On one exposed strand of this target sits a phenylalanine, a broad greasy ring with lysines close by in the chain. A binder that settles here has to cover that ring with something equally greasy while dealing with the charges around it.

The target is a toxin from Trueperella pyogenes, and the chain shown may be only one domain of it. The binder is a nanobody, a single antibody domain that makes most of its contacts through three loops, CDR1 to CDR3. Structures and binding effects alike are plausible guesses from a structure prediction model; nothing here is measured.

Target sequence: MHHRKAAPVKLAFSPLAKVDLSNIRDHTEEKWGPCQAELYLRELQTSLESLTDFPLRDRLRKELESACRSLTGSQHVIFYRCEDDAVVVVRILQRHMDIDSRLSDS

Starting nanobody: QVQLVESGGGVVQTGDSLMLSCTVSGHTVNDLDAGWFRQTPRKQREFVAAILPPIGLVIYGNSVKGRFTVSRDNAKNMVYLRMNSLKPEDTAVYFCAVAGDGVISLQEAEQYNYWGQGTQVTVSS

The predicted pose of the binder on its target:
């Protein structure tokens, strides 16, 4: 029985999630300029880091794939899978986007 | 072809700080997932830290979190590891590495395709 301590959870990114991050950086810099974009990207970084500490409470996206989970931020939703030794970030999509059709393409 | 050269290693005392540099050539560092690993006489290569370029997300190994920081300089095409509060346990050869394509667990050495030659850091008690 584990003593509430678990092995460190690794954080991994799909190729599409890395493209999503790059697009988010470029768009936020274009829209808000570099200072405001940096503040938002730090917020996003904090959300991503939290996935390894505490992935428990996010909504299950049953209609897409079993075990796909999400963490909702201020502008984007992070979609991820939990695997035995890792959290794999699958996509990072804008909150008002048609998420079901975008995830099925992955 | 990507090439990596580490520098900045040396002999320091417990409690000191040291900054390692990794010069990247053959590709823009802004596009590369870069990591730092270290290897001790125990033979295991240990994950130290990695940076994901689009947003500068840094993942740290548990033994160094809070003491080490990673940064990059896109204009000079370099990645840095600043090591504070050094301990004798930090003595190792430190390697800079760049990850390959695909889904990447940044903490796994086998995910990295390009490696530098390493730089020795020795922390005296």
């Amino acid at each position: 029985m584990h003593h509430r301590k678990a092995a460190p959870v690794k954080l991994a990114f799909s190729p599409l999630a890395k493209v999503d991050l790059s697009n988010i950086r470029d768009h936020t810099e274009e829209k808000w300029g570099p200072c405001q974009a940096e503040l938002y990207l730090r917020e996003l970084q904090t959300s991503l880091e939290s996935l390894t500490d505490f992935p428990l409470r996010d909504r299950l996206r049953k209609e897409l794939e079993s075990a796909c989970r999400s963490l909702t931020g201020s502008q984007h939703v992070i979609f991820y899978r939990c695997e035995d030794d890792a959290v794999v970030v699958v996509r990072i999509l804008q909150r008002h986007m048609d998420i079901d059709s975008r995830l099925s393409d992955s | 072809q990507v090439q990596l050269v580490e520098s900045g290693g040396g002999v320091v005392q417990t409690g000191d700080s040291l900054m390692l540099s990794c010069t990247v050539s053959g590709h823009t560092v802004n596009d590369l997932d870069a990591g730092w690993f270290r290897q001790t006489p125990r033979k295991q290569r240990e994950f130290v830290a990695a940076i994901l370029p689009p947003i500068g997300l840094v993942i740290y190994g548990n033994s160094v979190k809070g003491r080490f920081t990673v940064s990059r300089d896109n204009a000079k095409n370099m990645v840095y590891l600043r090591m504070n509060s050094l301990k004798p346990e930090d003595t190792a050869v430190y390697f800079c590495a760049v990850a390959g394509d695909g889904v990447i667990s940044l903490q796994e050495a086998e995910q990295y395709n390009y490696w530098g030659q390493g730089t020795q850091v020795t922390v005296s008690s």

Both chains are numbered sequentially from their first residue, so the nanobody numbers follow no antibody scheme. The phenylalanine is Phe13. Around it lie Lys10, Leu11 and Ala12 on the same strand, Lys18, Leu21 and Arg25 on a helix, Gln45, Leu48 and Glu49 on another helix, and Arg81, Glu83 and Asp85 nearby. The starting nanobody has no reliable predicted placement on this surface, so the earliest rounds offer little structural detail. Each round modifies the incumbent, the best design so far.

**Round 1: Leu52Val and Pro54Phe**

Both substitutions fall in CDR2 of the nanobody. Leu52Val shortens a greasy side chain, and Pro54Phe replaces a compact, rigid residue with a large aromatic one. Neither original residue has a dependable contact to compare. The pair is predicted to bind more weakly, and the incumbent stays. The new residues have no trustworthy placement either, so the contacts do not explain the loss.

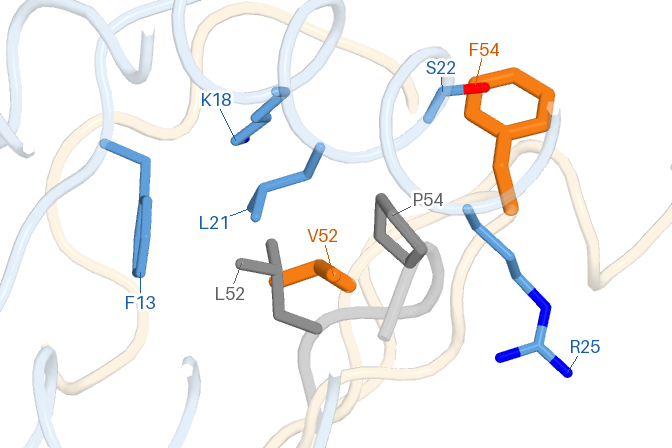
Close-up of Pro54Phe and Leu52Val, with old side chains gray, new ones orange and target residues, including Phe13, Lys18 and Leu21, blue. These views use one predicted model apiece and draw its polar contacts as dashes; only those that persist from model to model count as bonds in the text.

**Round 2: Gly100Tyr and Gly102Ala**

Attention shifts to CDR3, where two glycines gain side chains: a large phenol at 100 and a single methyl at 102. The glycines have no reliably modelled partners. The calculation disfavors the pair, which is dropped. With no dependable contacts afterwards, one can only infer that added bulk, or the loss of glycine's flexibility, suits this loop poorly.

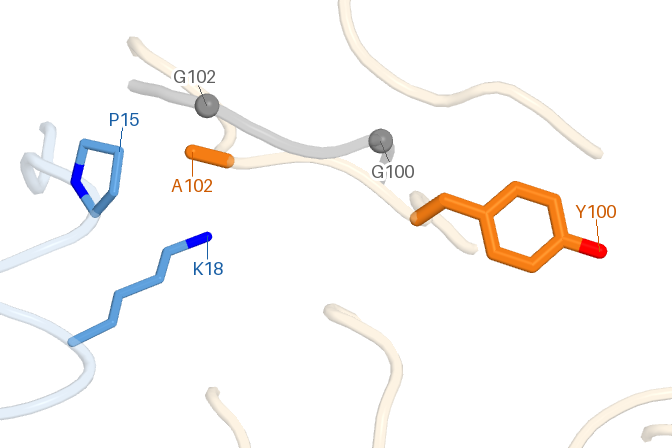
Close-up of Gly102Ala and Gly100Tyr near the target's Pro15 and Lys18.

**Round 3: Pro53His and Leu57Ile**

In CDR2, Pro53His introduces a polar ring, while Leu57Ile keeps the size and greasiness of the side chain but moves its branch closer to the backbone. Both positions start without a settled contact. The predicted binding is essentially unchanged, and the incumbent is kept. No clear contacts appear, so the model does not show whether both changes are neutral or offset each other.

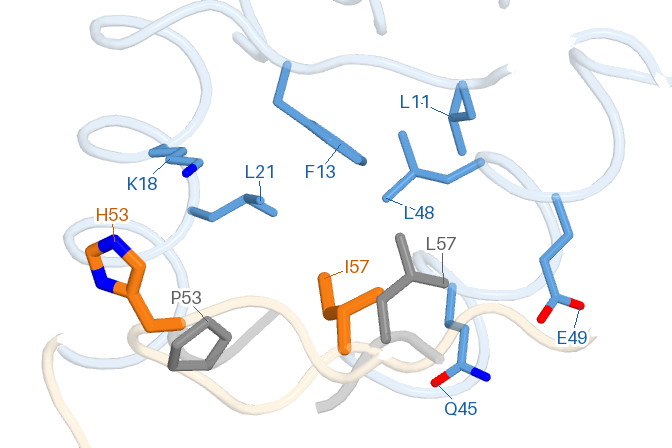
Close-up of Leu57Ile and Pro53His, with target residues including Phe13, Lys18, Leu21 and Leu48.

**Round 4: Leu52Ile and Gly102Phe**

This round pairs a subtle CDR2 change, Leu52Ile, with a drastic CDR3 one, Gly102Phe. Again the original residues have no reliable partners. The modelled interface deteriorates, and neither substitution is carried forward. The placement remains uncertain. The bulky ring at 102 is the larger disturbance and a reasonable suspect, but the pairing leaves the cause open.

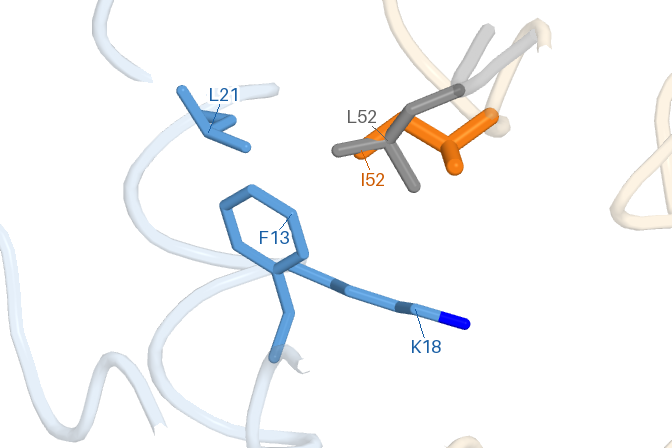
Close-up of Leu52Ile beside the target's Phe13, Lys18 and Leu21.

**Round 5: Val103Ile and Leu106Val**

Two greasy CDR3 residues trade sizes: Val103Ile adds a carbon and Leu106Val removes one. No firm contacts are modelled for either original. The result is a predicted loss, so the incumbent stands. The new side chains are no better placed, and nothing in the contacts says which change matters.

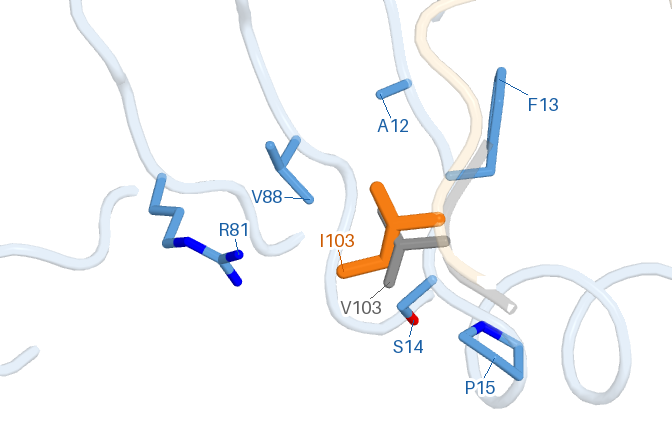
Close-up of Val103Ile, with target residues including Phe13, Ser14, Arg81 and Val88.

**Round 6: Gly56Asp and Leu57His**

Here CDR2 becomes more polar. Gly56Asp adds a negative charge, and Leu57His exchanges a greasy chain for a polar ring. Neither starting residue has a confident partner. The variant is predicted to bind more weakly and is set aside. Contacts remain unresolved. A likely contributor is the loss of greasy surface at 57, though the new charge could matter as much.

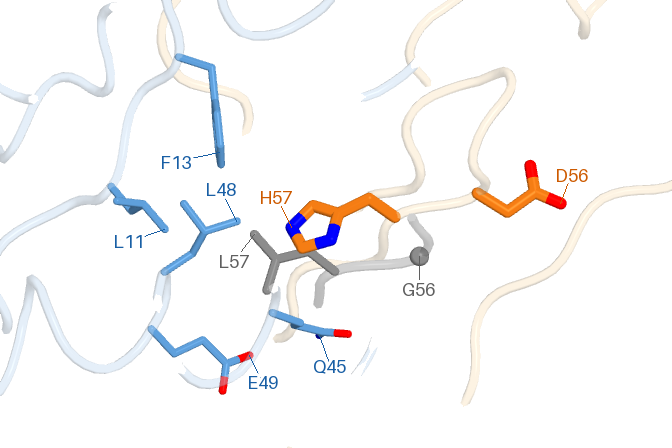
Close-up of Leu57His and Gly56Asp, with target residues including Phe13, Gln45, Leu48 and Glu49.

**Round 7: Leu52Met and Gly56Asn**

Leu52Met swaps one greasy side chain for a longer, more flexible one, and Gly56Asn adds a small polar group. Both are in CDR2, and both originals lack a dependable contact. The calculation neither favors nor disfavors the change, so the incumbent remains. Met52 now lies against the target's Phe13 and Lys18, while Asn56 only grazes Gln45. Methionine probably preserves much of leucine's greasy character.

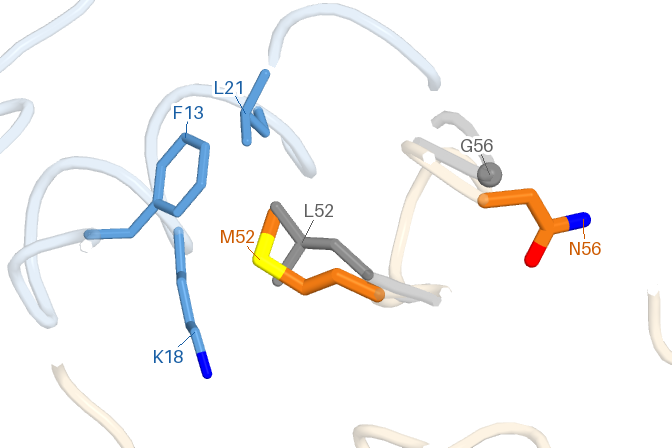
Close-up of Leu52Met and Gly56Asn by the target's Phe13, Lys18 and Leu21.

**Round 8: Asp33Val and Gly102Arg**

Asp33Val removes a negative charge from CDR1, and Gly102Arg puts a long, positively charged chain into CDR3. Neither original residue is confidently placed. The modelled interaction gets weaker, and the pair is rejected. No reliable contacts emerge. Since the target's Lys18 is nearby, making the binder more positive on both counts may be unhelpful.

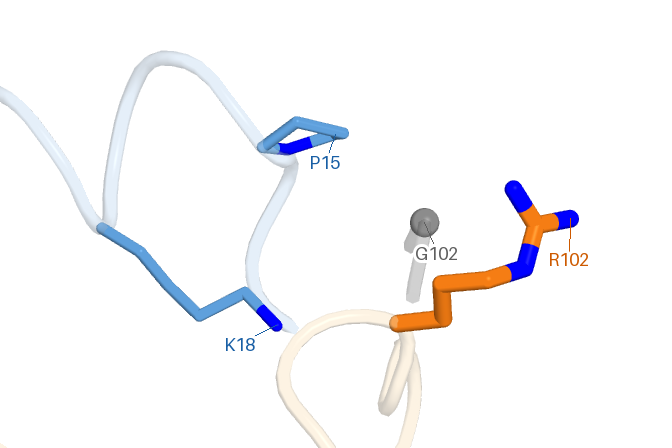
Close-up of Gly102Arg near the target's Pro15 and Lys18.

**Round 9: Val103Tyr and Ile104Trp**

Two neighboring CDR3 residues become large aromatics. Their predecessors have no settled partners. The prediction comes out level with the incumbent, which is retained. Tyr103 rests on the target's Ser14, Pro15 and Val88; Trp104 covers Phe13 and Lys18, with a backbone-to-backbone hydrogen bond to Phe13. These contacts look attractive, yet they bring no predicted gain, and the model does not show why.

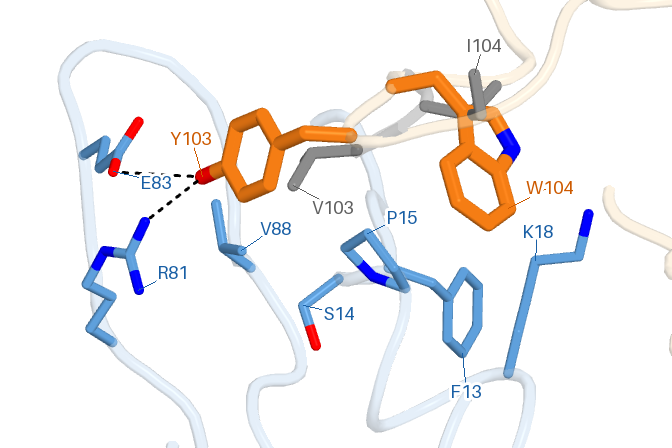
Close-up of Val103Tyr and Ile104Trp, with target residues including Phe13, Pro15, Lys18 and Val88.

**Round 10: Val58Ala and Ser105Thr**

Val58Ala trims a CDR2 side chain, and Ser105Thr adds one methyl group in CDR3. Neither original has a reliable contact. The modelled interface improves, and both substitutions join the incumbent. Ala58 lightly touches the target's Gln45 and Glu49, while Thr105 lies against Lys10. The extra methyl plausibly helps Thr105 cover the lysine's carbon chain, but the gain belongs to the pair.

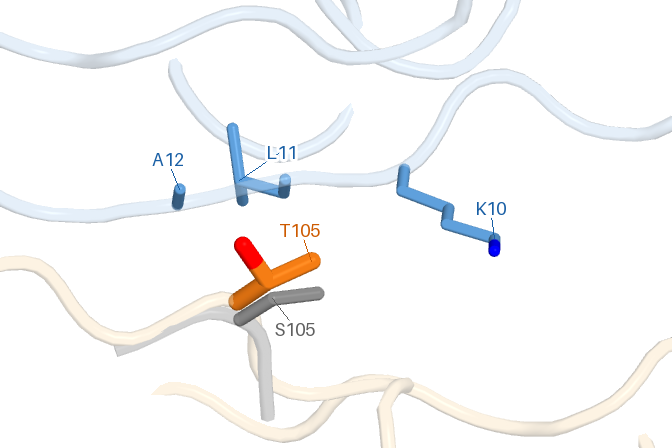
Close-up of Ser105Thr beside the target's Lys10, Leu11 and Ala12.

**Round 11: Ile55Ser**

A single substitution in CDR2 replaces a greasy, branched side chain with a small polar one. Ile55 sits against the target's Leu21 and Leu41. Despite the greasy surroundings, Ile55Ser is predicted to bind more tightly, and it is carried forward. Ser55 still touches Leu21, and its backbone now hydrogen-bonds to Arg25. Nearby, the binder's Leu57 turns from Phe13 to Leu21, Pro54 leaves Leu21, and Ile104 loses its backbone bond to Phe13. The smaller side chain perhaps lets the loop settle closer to Arg25.

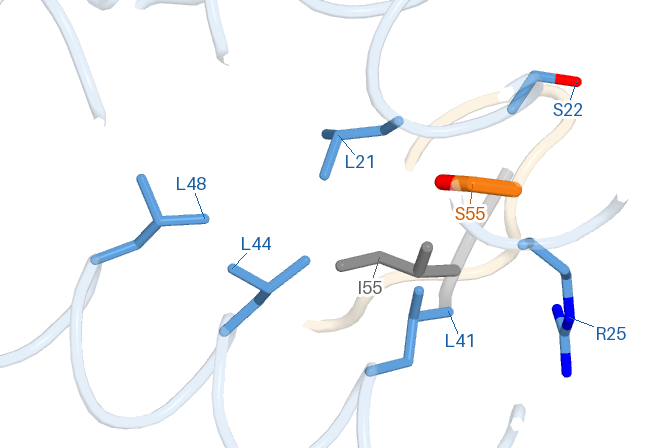
Close-up of Ile55Ser, with target residues including Leu21, Arg25 and Leu41.

**Round 12: Ser55Ala and Leu57Ala**

Both CDR2 residues are cut back to a methyl group. Ser55 touches the target's Leu21 and hydrogen-bonds to Arg25 through its backbone; Leu57 covers Leu21, Gln45 and Leu48. The calculation strongly disfavors the double change, and the incumbent stays. The confident placement disappears. Alanine at 57 gives up most of a greasy side chain, a likely part of the large loss, though the share due to position 55 is unknown.

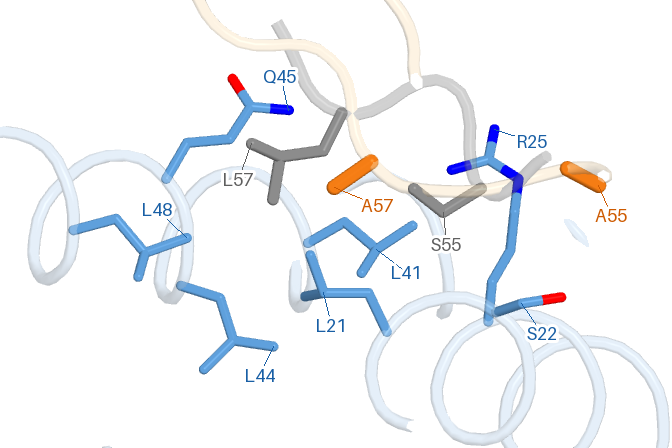
Close-up of Leu57Ala and Ser55Ala, with target residues including Leu21, Arg25, Gln45 and Leu48.

**Round 13: Glu108Arg and Ala109Val**

Glu108Arg reverses a charge in CDR3, and Ala109Val enlarges its neighbor. Glu108 pairs with the target's Lys10, whereas Ala109 has no steady contact. The outcome is a predicted gain, and both substitutions are adopted. Arg108 still lies along Lys10 but forms its salt bridge with Asp85 instead. That opposite-charge pairing may account for the gain; Val109 finds no steady contact, though its influence cannot be excluded.

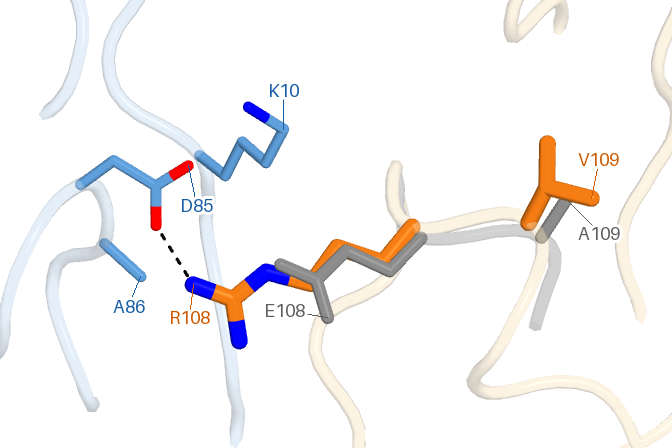
Close-up of Glu108Arg and Ala109Val by the target's Lys10, Asp85 and Ala86.

**Round 14: Leu52Ala and Arg108Tyr**

One change is in CDR2, the other in CDR3. Leu52 rests on the target's Phe13; Arg108 lies along Lys10 and pairs with Asp85. Together, Leu52Ala and Arg108Tyr bring a large predicted loss, and the incumbent is unchanged. Neither new residue is confidently placed. Alanine offers Phe13 less greasy surface, and tyrosine lacks the positive charge that suits Asp85, so either could contribute.

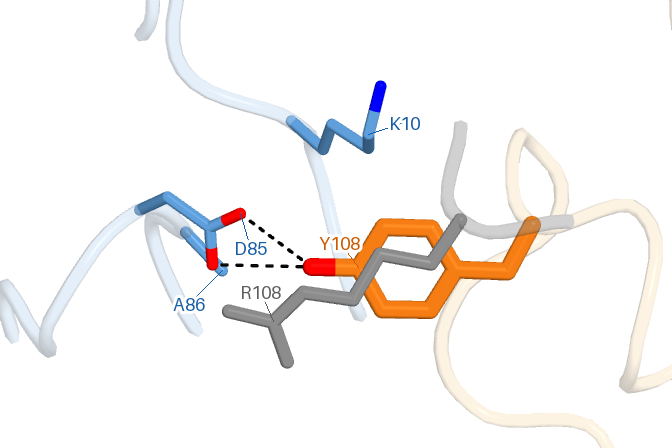
Close-up of Arg108Tyr near the target's Lys10, Asp85 and Ala86.

**Round 15: Pro54Ile and Leu57Tyr**

Pro54 touches the target's Ser22, and Leu57 covers Leu21, Leu41, Gln45 and Leu48. Pro54Ile and Leu57Tyr keep both CDR2 positions largely greasy but alter their shapes. The pair is predicted to bind far more weakly and is discarded. Ile54 keeps Ser22, and Tyr57 gains Phe13 while losing Leu41. Elsewhere, the binder's Ile59 lets go of Leu11 and Glu49, and Tyr60 of Gln45. The larger ring at 57 may crowd its neighbors.

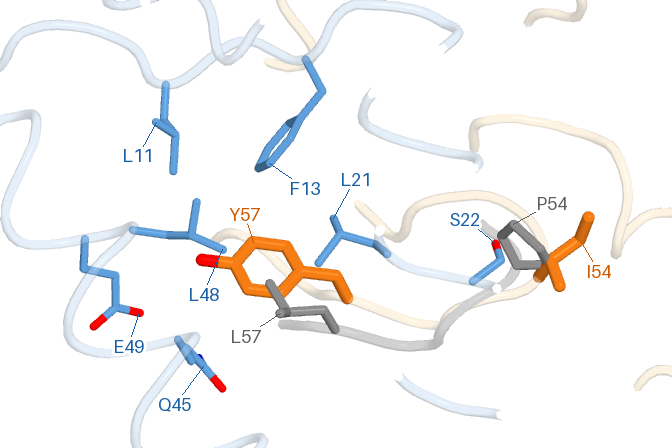
Close-up of Leu57Tyr and Pro54Ile, with target residues including Phe13, Leu21, Ser22 and Leu48.

**Round 16: Asp33Arg and Thr105Gln**

Asp33, in CDR1, forms a salt bridge with the target's Lys18, while Thr105, in CDR3, lies against Lys10. Asp33Arg reverses the first charge, and Thr105Gln lengthens the second side chain. The modelled interaction becomes much weaker, and the incumbent holds. No confident placement survives. An arginine facing Lys18 would meet like charge, a plausible cause, but the glutamine may also contribute.

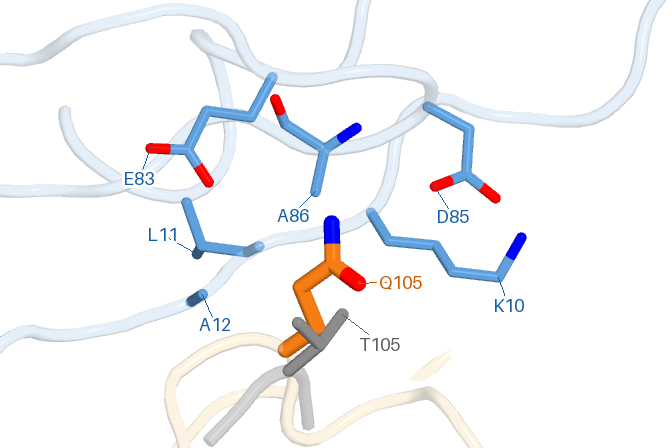
Close-up of Thr105Gln, the variant laid onto the earlier design's pose, with target residues including Lys10, Leu11 and Asp85.

**Round 17: Leu57Ile and Leu106Glu**

Leu57 covers the target's Leu21, Leu41, Gln45 and Leu48. Leu106, in CDR3, rests on Phe13 and shares a backbone-to-backbone hydrogen bond with Leu11. Leu57Ile reshapes the first side chain; Leu106Glu gives the second a charge. A severe predicted loss follows, and neither is kept. Ile57 retains only Leu21, while Glu106 trades its contacts for a salt bridge with Lys18. That bridge apparently does not repay the lost greasy contact.

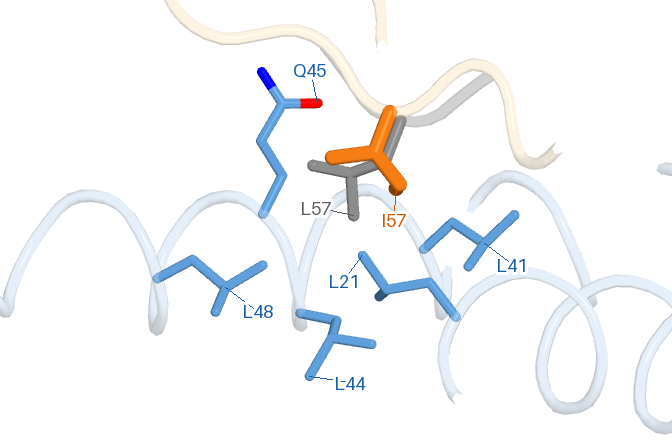
Close-up of Leu57Ile, with target residues including Leu21, Leu41, Gln45 and Leu48.

**Round 18: Pro53Ser and Val103Glu**

Pro53, in CDR2, rests on the target's Lys18, and Val103, in CDR3, on Ser14. Pro53Ser makes the first smaller and polar; Val103Glu makes the second negatively charged. The calculation favors the combination, and both enter the incumbent. Ser53 barely reaches Lys18. Glu103 keeps Ser14 and gains a salt bridge with Arg81, despite Glu83's like charge nearby. The Arg81 pairing is the likelier source of the gain, though the two changes are not separated.

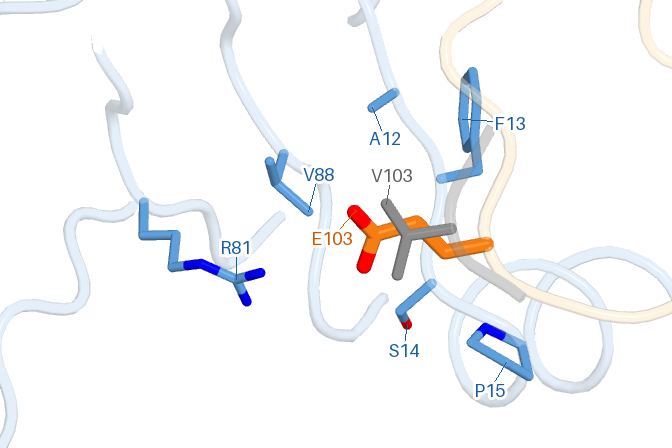
Close-up of Val103Glu, with target residues including Phe13, Ser14, Arg81 and Val88.

**Round 19: Gln107Tyr and Arg108Glu**

Gln107 lies on the target's Lys10, and its side chain hydrogen-bonds to the backbone of Leu11. Arg108 pairs with Asp85 while tolerating Lys10's like charge. Gln107Tyr brings in an aromatic ring, and Arg108Glu reverses the charge. The modelled interface deteriorates sharply, and the incumbent is retained. Tyr107 touches Lys10 and Leu11 without the hydrogen bond; Glu108 pairs with Lys10 but now faces Asp85. Both the lost bond and the new repulsion could matter.

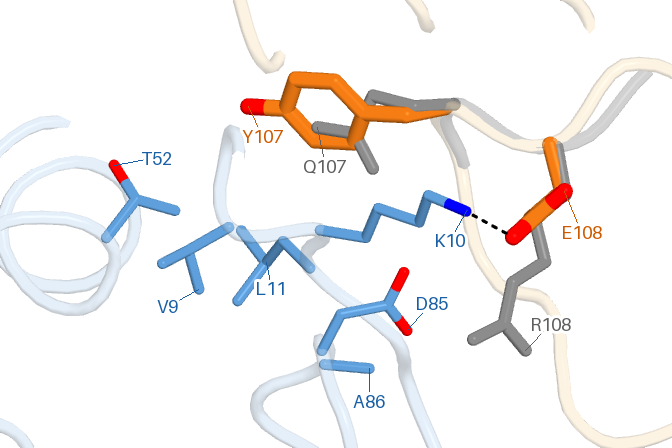
Close-up of Arg108Glu and Gln107Tyr, with target residues including Lys10, Leu11 and Asp85.

**The final design**

The incumbent after Round 18 is the overall best. It carries Pro53Ser, Ile55Ser, Val58Ala, Val103Glu, Ser105Thr, Glu108Arg and Ala109Val, and is predicted to bind far more tightly than the starting nanobody, with a confident placement.

Final nanobody: QVQLVESGGGVVQTGDSLMLSCTVSGHTVNDLDAGWFRQTPRKQREFVAAILSPSGLAIYGNSVKGRFTVSRDNAKNMVYLRMNSLKPEDTAVYFCAVAGDGEITLQRVEQYNYWGQGTQVTVSS

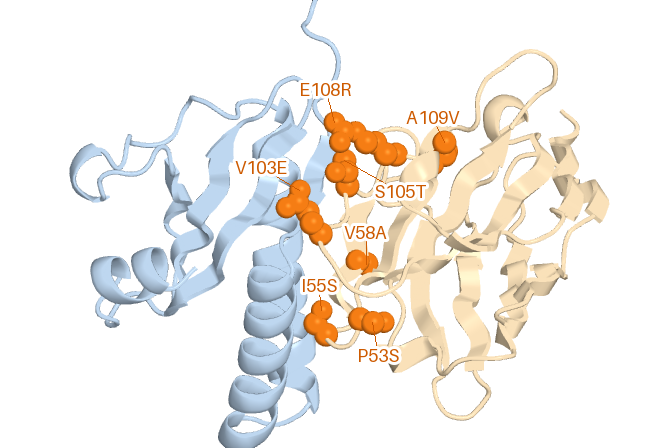
The whole final complex, target pale blue and binder pale orange, with the side chains that differ from the start as orange spheres.

**What this target wants from a binder**

The predictions favor greasy side chains over the Phe13 region. Binder Leu52 and Leu106 cover Phe13, and Leu57 reaches Leu21 and Leu48. Methionine at 52 looks tolerable, but alanine at 52 or 57 and glutamate at 106 appear only in variants with large predicted losses. Isoleucine at 57 is neutral in one pairing and part of a large loss in another, so its own effect is unsettled. At 55, by contrast, small and polar serine is favored over isoleucine, the one result here that rests on a single substitution.

Around that greasy center, charge should be matched to its partner: a negative residue at 33 for Lys18, a negative one at 103 for Arg81, and a positive one at 108 for Asp85. Gln107 is worth keeping for its bond to Leu11's backbone, and threonine at 105 suits Lys10. Most of this evidence comes from paired changes, so each preference remains provisional.

The predictions advise against reversing the charges at 33 or 108. They also give no support for filling glycine 102, since alanine, phenylalanine and arginine there all accompany losses, or for replacing Pro54 with phenylalanine or isoleucine. Finally, extra contact alone is a poor guide: the large aromatics at 103 and 104 touch more of the target without any predicted benefit.